The target is a bacterial four-helix bundle protein: MGEEKENVVCDKSYAFALRIVKLYKFLTEEQKEFVLAKQLLRSGTSIGANVEEAIAASSKADFVHKLNIAAKEARETSYWLRLLKDSQYLPEKAFDSIHEDCMQVRKIISKILITMKANS

The starting binder is a nanobody (VHH): QLQLVESGGGLVQPGGSLRLSCEASGSLLNVVFLAWYRQAPGKQRELVAWIVGSGPPNYADSVKGRFTISRDNAKNTVYLQMNSLRPEDTAIYYCAAVEDTGGDYVDHWGKGTPVTVSS

Backbone model:
């Protein structure tokens, strides 16, 4: 396999989704928090799903639309992570780690969107 | 810093073909978005073809089936194969890339290469 680089935005968002699934298990199994955990799971895993749909889009408009949705899901995920930390369900060290991953995914999506739109 | 230099533009008759090259001064392996844009006189710059990471190529409707974007990572070069050229393809063509510089994402643009399609 020559140096086939994975699609970085897909790889980062999928790796983040896996971490969200692990966090969901921690919240439901150890913290017994089920309601906010479901919200986090939906938004956190939807980032990568929408990135995958964007990569497969048939038009520029659809590509941009799907990435905008992914960006919105990343912002929502950041909100849930902060809420879970501030409500004492998520330890601060774990929050710092996974929230940084969320911010990195947001950064790459935002920059691609800005570059695509700047001359459209 | 990463520099992009386009070449291969020129004058061609309608129906003809050109292959544009965009040579990068460094590795494309850290590039998360590669694209070709074009700007015709008096018009806004438009996105023509793009690749996100190592994903599949994407195209504007106006060039689908006629243009092909590709990359050669060993040569740090991006290509735009333009077939069945039309007068409305006349423009300056620009190569663009978004580079991952340790978690910061920086866009880079070439100076452009002119393409004229006329009889």
């Amino acid at each position: 396999m020559g140096e086939e680089k994975e699609n970085v935005v897909c790889d980062k968002s999928y790796a983040f989704a896996l971490r969200i699934v692990k966090l969901y298990k921690f919240l439901t199994e150890e913290q017994k928090e089920f309601v906010l955990a479901k919200q986090l799971l939906r938004s956190g895993t939807s980032i990568g799903a929408n990135v995958e749909e964007a990569i497969a889009a048939s038009s520029k408009a659809d590509f941009v639309h799907k990435l905008n949705i992914a960006a919105k899901e990343a912002r929502e995920t950041s909100y849930w992570l902060r809420l879970l930390k501030d409500s004492q369900y998520l330890p601060e060290k774990a929050f710092d780690s996974i929230h940084e991953d969320c911010m990195q995914v947001r950064k790459i999506i935002s920059k691609i969107l800005i570059t695509m739109k700047a001359n459209s | 810093q990463l520099q992009l230099v386009e070449s291969g533009g020129g004058l061609v008759q309608p129906g003809g073909s050109l292959r544009l090259s965009c040579e990068a001064s460094g590795s494309l392996l850290n590039v998360v978005f590669l694209a070709w844009y074009r700007q015709a006189p008096g018009k806004q710059r438009e996105l023509v073809a793009w690749i996100v990471g190592s994903g599949p190529p994407n195209y504007a409707d106006s060039v689908k089936g006629r243009f092909t974007i590709s990359r050669d990572n060993a040569k740090n070069t991006v290509y735009l194969q333009m077939n069945s050229l039309r007068p409305e393809d006349t423009a300056i063509y620009y190569c663009a890339a978004v580079e991952d510089t340790g978690g910061d994402y920086v866009d880079h643009w070439g100076k452009g290469t002119p393409v004229t399609v006329s009889s």

The site combines helical surfaces with neighbouring loops. Binder Phe33, Leu47, Trp50 and Val52 cover a hydrophobic patch formed by target Ile55, Phe63, Ile112 and Met116. CDR2 hydrogen-bonds to the target's N-terminal loop, while Asp104 and Asp107 in CDR3 form salt bridges with target Lys107 and Lys111. Residues are numbered sequentially along each chain, not by an antibody scheme.

The structures and binding effects are a prediction model's presumably sensible guesses, and none has been measured. Each mutant is built on and compared with the incumbent, the best design so far.

## Mutant 1

Trp50Phe with Gly103Tyr leaves computed binding about unchanged. Phe50 meets the same target residues as tryptophan (Lys60, Phe63 and Met116), suggesting that a smaller aromatic ring suffices, although binder Asn58 loses contact with Phe63. Tyr103 only grazes target Lys107. The starting design remains the incumbent.

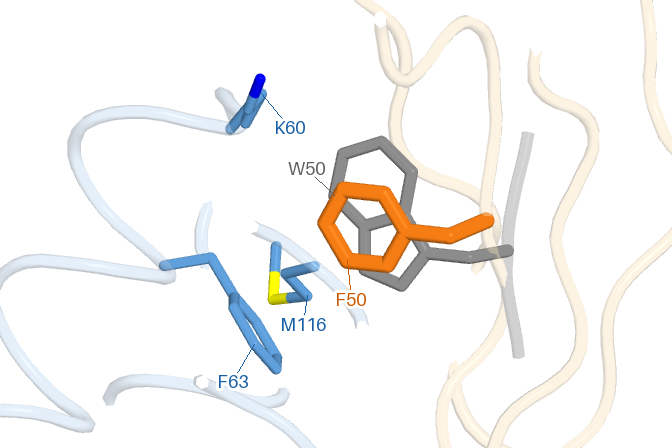
Trp50Phe is shown with the old side chain in gray, the new one in orange, and target Lys60, Phe63 and Met116 in blue. These views use one predicted model apiece and draw its polar contacts as dashes; the text goes by what most predictions agree on, which may be fewer bonds.

## Mutant 2

Leu29Glu with Val98Gln is expected to hurt badly. The nanobody can no longer be placed reliably, so only the old contacts offer clues. Leu29 was peripheral, whereas Val98 lay against target Lys111 and Thr115, where a longer, polar side chain may fit poorly.

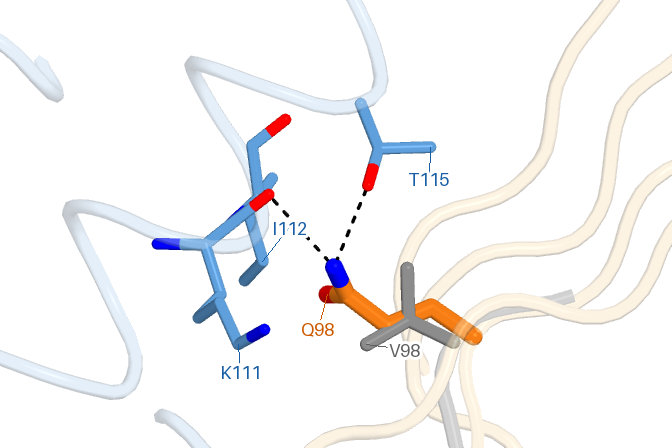
Val98Gln is shown beside target Lys111, Ile112 and Thr115.

## Mutant 3

With Val32Trp and Ser54Lys, the modelled interaction gets far weaker, and no dependable complex emerges. Val32 rested against target Val8 and Ile108, and Ser54 hydrogen-bonded to the backbone of target Lys5 and Glu6. Tryptophan may crowd the first spot, while lysine cannot reproduce serine's short reach to the loop.

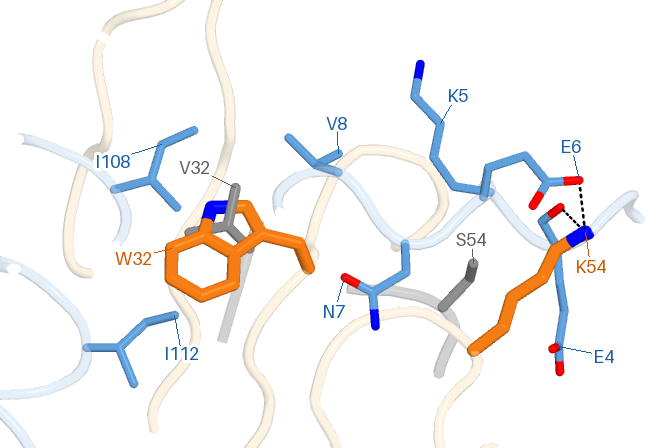
Val32Trp and Ser54Lys appear with target Lys5, Glu6, Val8 and Ile108.

## Mutant 4

Leu29Glu and Tyr105Gln bring computed binding down. Glu29 finds no lasting partner. Gln105 keeps tyrosine's target neighbours, Lys107, Ile108 and Lys111, but probably covers their hydrocarbon surfaces less well than a ring does. Binder Ser54 also loses its hydrogen bond to target Lys5, and contacts gained elsewhere do not make up the difference.

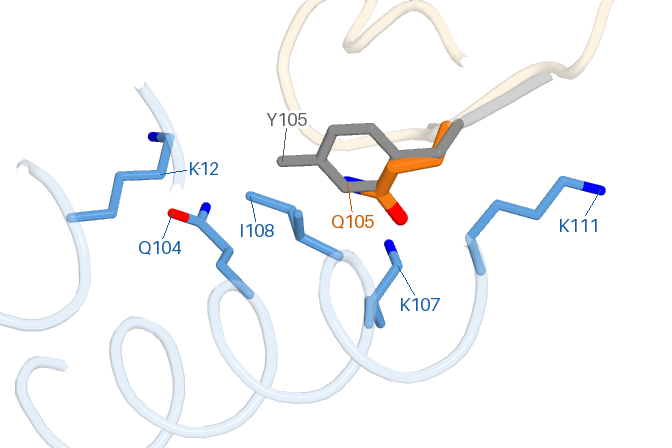
Tyr105Gln is drawn with target Lys107, Ile108 and Lys111.

## Mutant 5

Combining Val52Ile with Val106Thr weakens the modelled interaction. Ile52 retains its contacts with target Asn7, Ile55 and Phe63 and additionally reaches Ile112, while position 106 stays at the margin. These contacts do not explain the decline, a reminder that touching more residues need not mean a better fit.

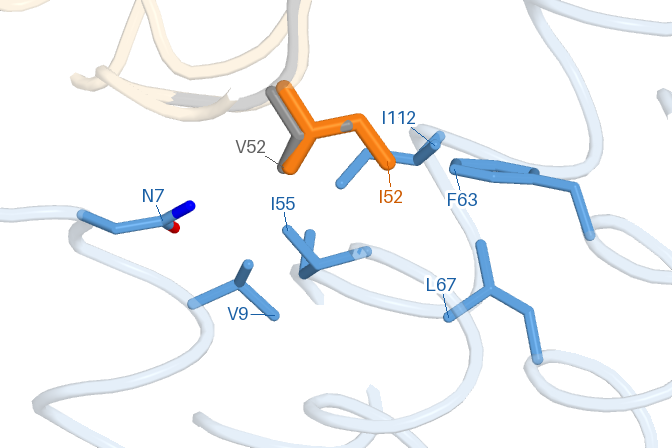
Val52Ile is shown among target Asn7, Ile55, Phe63 and Ile112.

## Mutant 6

Gly53Ala with Asn58Leu is expected to help. Ala53 settles against target Asn7, which glycine hardly reached, and Leu58 offers target Phe63 a nonpolar neighbour in place of an amide. Binder Val52 also gains contact with target Val9, and the Gly103 backbone hydrogen-bonds to target Lys107. Either substitution could be responsible, and both pass into the new incumbent.

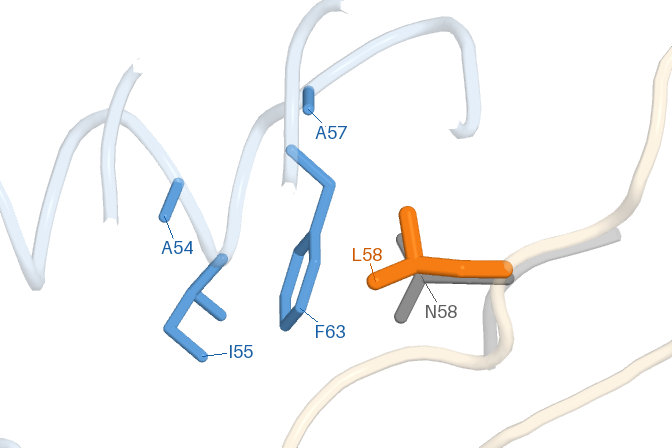
Asn58Leu appears beside target Ile55, Ala57 and Phe63.

## Mutant 7

After Ser54His and Gly55Leu, computed binding drops sharply, and the nanobody's placement becomes uncertain. In the incumbent, Ser54 hydrogen-bonds to the backbone of target Glu6 and Asn7, with Gly55 close by. Two bulky side chains may obstruct this close approach or distort the CDR2 turn.

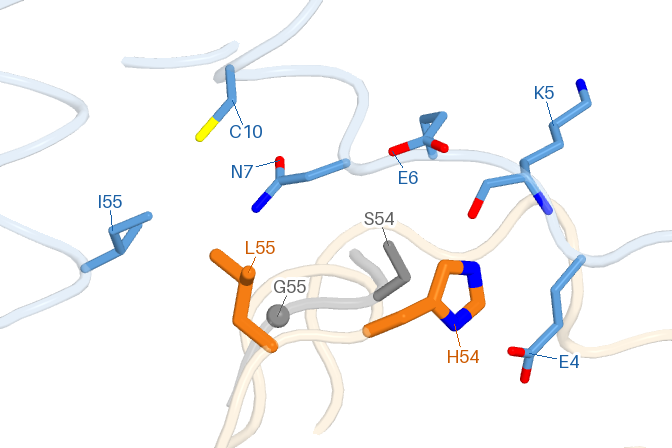
Ser54His and Gly55Leu are drawn with target Glu6, Asn7 and Ile55.

## Mutant 8

Pro56Gly plus Val98Ile makes the modelled interaction much weaker. Ile98 adds target Ile112 to valine's contacts, but Gly56 gives up most of proline's contact with target Ile55. Binder Val52 and Ser54 also lose their hydrogen bonds to target Asn7. The losses cluster in CDR2, suggesting that the rigid proline holds this loop in shape.

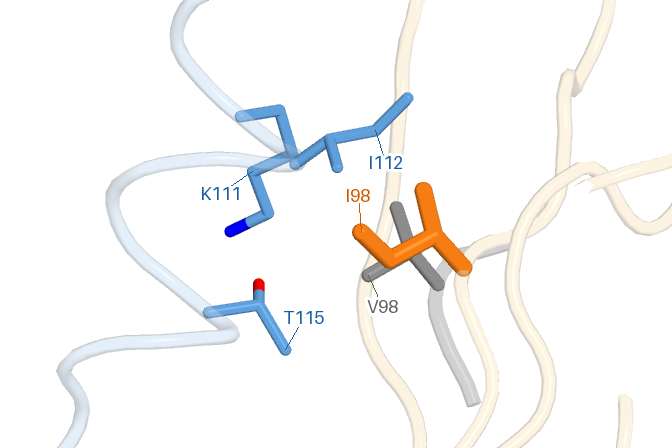
Val98Ile is shown with target Lys111, Ile112 and Thr115.

## Mutant 9

Leu58Trp and Val98Glu are expected to hurt severely, and they yield no trustworthy arrangement of the complex. Tryptophan may be too large beside target Phe63. Glutamate might seem a natural partner for target Lys111, but it replaces a nonpolar contact, and partly burying a charge can cost more than an ion pair returns.

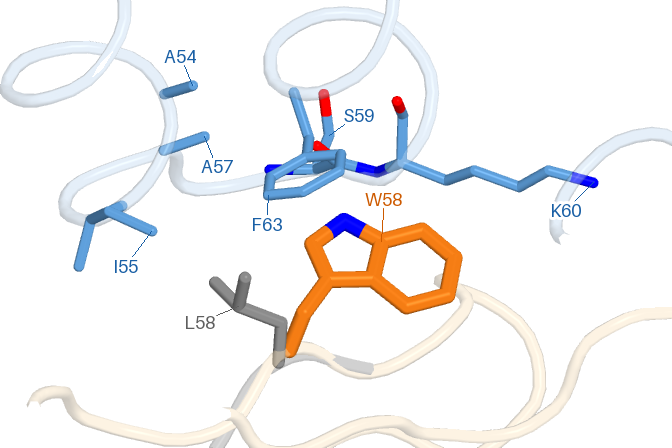
Leu58Trp, laid onto the earlier design's pose, appears with target Ile55, Lys60 and Phe63.

## Mutant 10

Phe33Arg with Tyr105Trp sends computed binding steeply down. The new contacts cannot be read reliably. Phe33 lay against target Ile112, Thr115 and Met116, a largely nonpolar surface that probably suits arginine poorly. The larger ring at binder position 105 may add strain of its own.

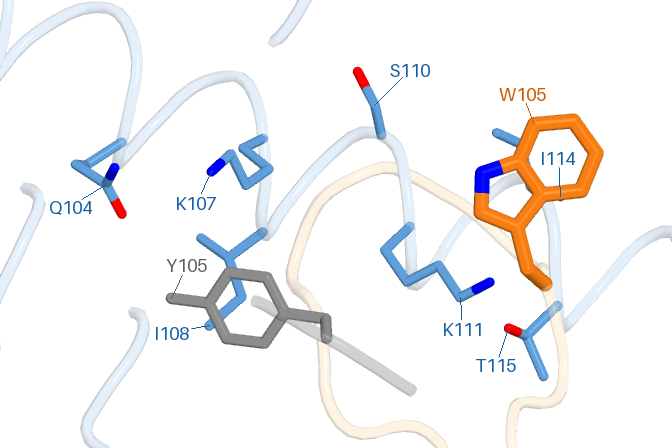
Tyr105Trp is overlaid on the earlier design's pose beside target Lys107, Ile108 and Lys111.

## Mutant 11

When Phe33Arg is paired with Leu58Ile, the modelled interaction again gets far weaker, with no settled placement. Isoleucine preserves the hydrophobic character next to target Phe63, so suspicion falls on the arginine shared with the previous mutant, although neither tests it alone.

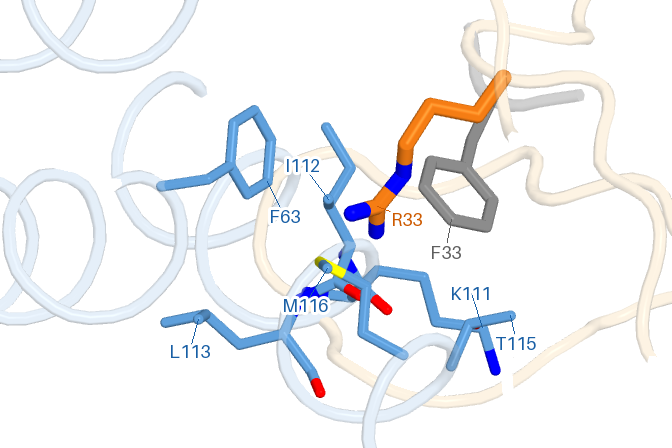
Phe33Arg, superimposed on the earlier design's pose, is shown with target Ile112, Thr115 and Met116.

## Mutant 12

Gly103Leu together with Asp107Asn is expected to hurt greatly. Asn107 still touches target Lys111 but lacks the charge for a salt bridge. Leu103 loses glycine's backbone hydrogen bond to target Lys107, and binder Asp104 loses its salt bridge to that lysine too. New contacts between binder Tyr37 and target Met116 apparently cannot replace these polar anchors.

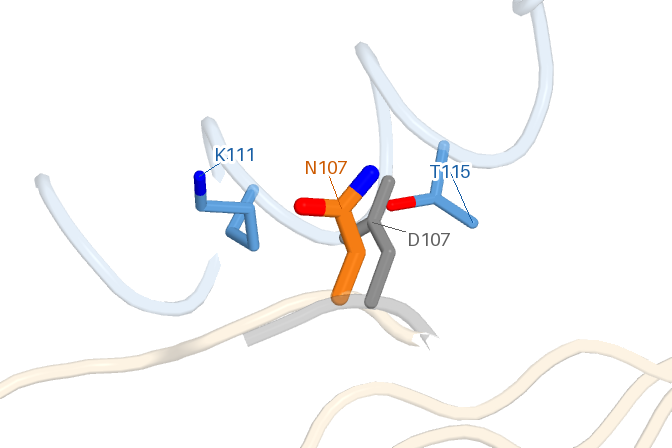
Asp107Asn is drawn beside target Lys111 and Thr115.

## Mutant 13

With Pro56Gly and Asp104Asn, computed binding falls a long way, and the geometry of the complex is unresolved. One substitution removes the ring that lay against target Ile55, and the other removes the charge that paired with target Lys107. Since Pro56Gly also featured in an earlier large drop, the effect of Asn104 is unclear.

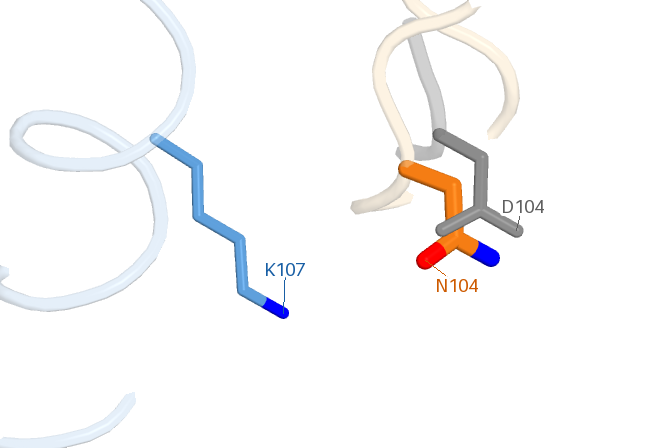
Asp104Asn appears next to target Lys107.

## Mutant 14

Leu58Lys and Val98Ile strengthen the modelled interaction. Lys58 trades leucine's contact with target Phe63 for hydrogen bonds to the backbone of target Ile55 and Ala57. These lie where a helix ends, and exposed carbonyl oxygens at such places suit a positive amino group.

Ile98 again reaches target Ile112 while keeping Lys111 and Thr115. Its presence here supports the idea that Pro56Gly caused the trouble in mutant 8, though it does not establish which substitution provides this gain. Both join the incumbent.

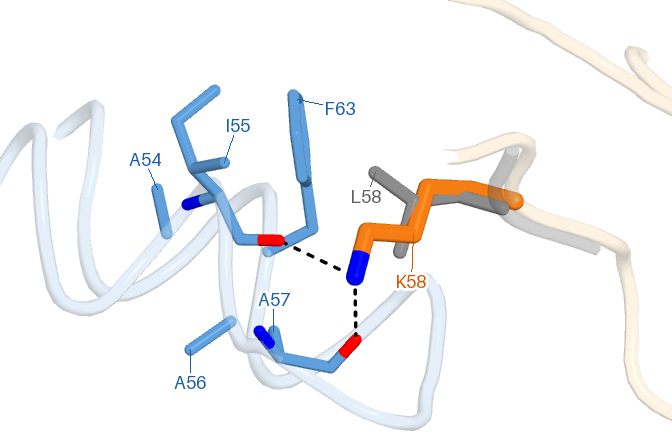
Leu58Lys is shown with target Ile55, Ala57 and Phe63.

## Mutant 15

Leu34Ala with Val106Pro raises computed binding. The contacts offer no explanation: position 34 has no stable target partner before or after, and position 106 only brushes target Lys111. Proline may stiffen CDR3, or alanine may adjust the nanobody's internal packing. This mutant becomes the incumbent.

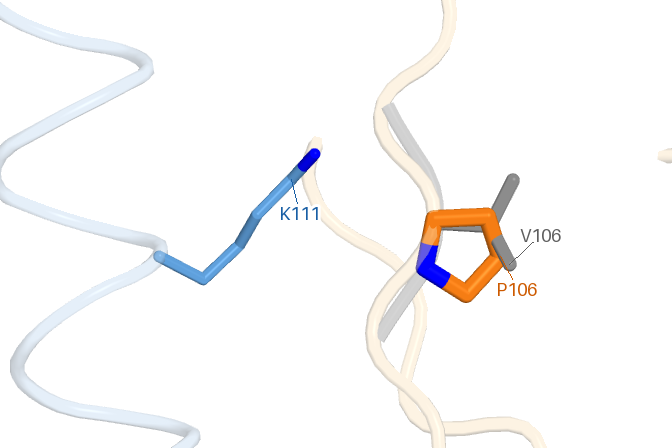
Val106Pro is drawn near target Lys111.

## Mutant 16

Ile98Val with Asp104Pro is expected to hurt considerably. Val98 no longer reaches target Ile112, and Pro104 cannot form the salt bridge with target Lys107, which also loses its hydrogen bond to binder Gly103. A new salt bridge between binder Asp100 and target Lys12 is among the gains that fail to compensate. Valine served in earlier incumbents, so proline is the likelier cause.

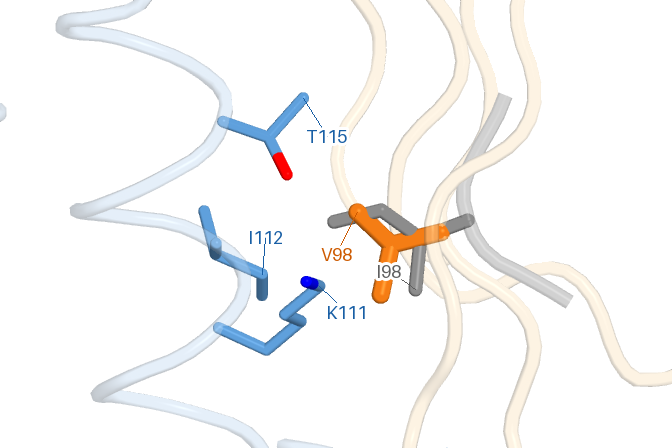
Ile98Val appears beside target Lys111, Ile112 and Thr115.

## The resulting design

The best design overall is mutant 15, which carries Leu34Ala, Gly53Ala, Asn58Lys, Val98Ile and Val106Pro. Its interface is confidently modelled, and its predicted binding is far stronger than that of the starting design.

Its sequence is: QLQLVESGGGLVQPGGSLRLSCEASGSLLNVVFAAWYRQAPGKQRELVAWIVASGPPKYADSVKGRFTISRDNAKNTVYLQMNSLRPEDTAIYYCAAIEDTGGDYPDHWGKGTPVTVSS

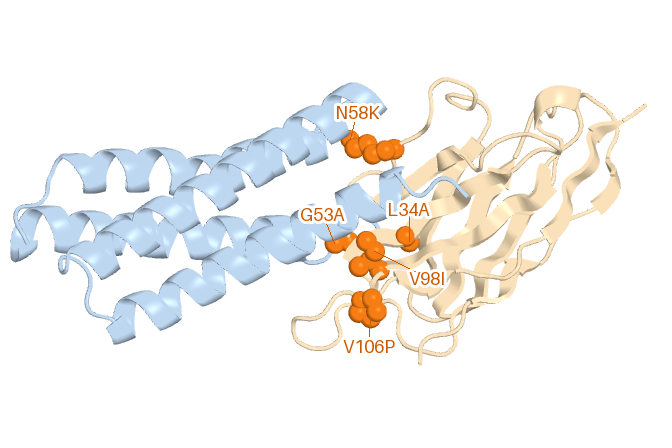
The whole final complex is shown with the target in pale blue, the binder in pale orange, and side chains that differ from the start as orange spheres.

## What this target wants

Because the substitutions come in pairs, preferences at single positions are inferences. The predictions favor a nonpolar centre on the binder: Phe33 against target Ile112 and Met116, an aromatic ring at 50 and valine at 52 against target Phe63, and isoleucine or valine at 98 beside target Thr115.

In CDR2, they favor small residues at 53 to 55 along the target's N-terminal loop, proline at 56, and a lysine at 58 that reaches the target backbone. In CDR3, they favor acidic residues at 104 and 107 facing target Lys107 and Lys111, with Tyr105 lying across both lysines. Binder Ala34 and Pro106 are favored as a pair, despite making little direct contact.

The predictions argue against charged or polar residues at binder positions 33 and 98, bulk at 32, 54 and 55, glycine at 56, and changes that sacrifice the CDR3 salt bridges.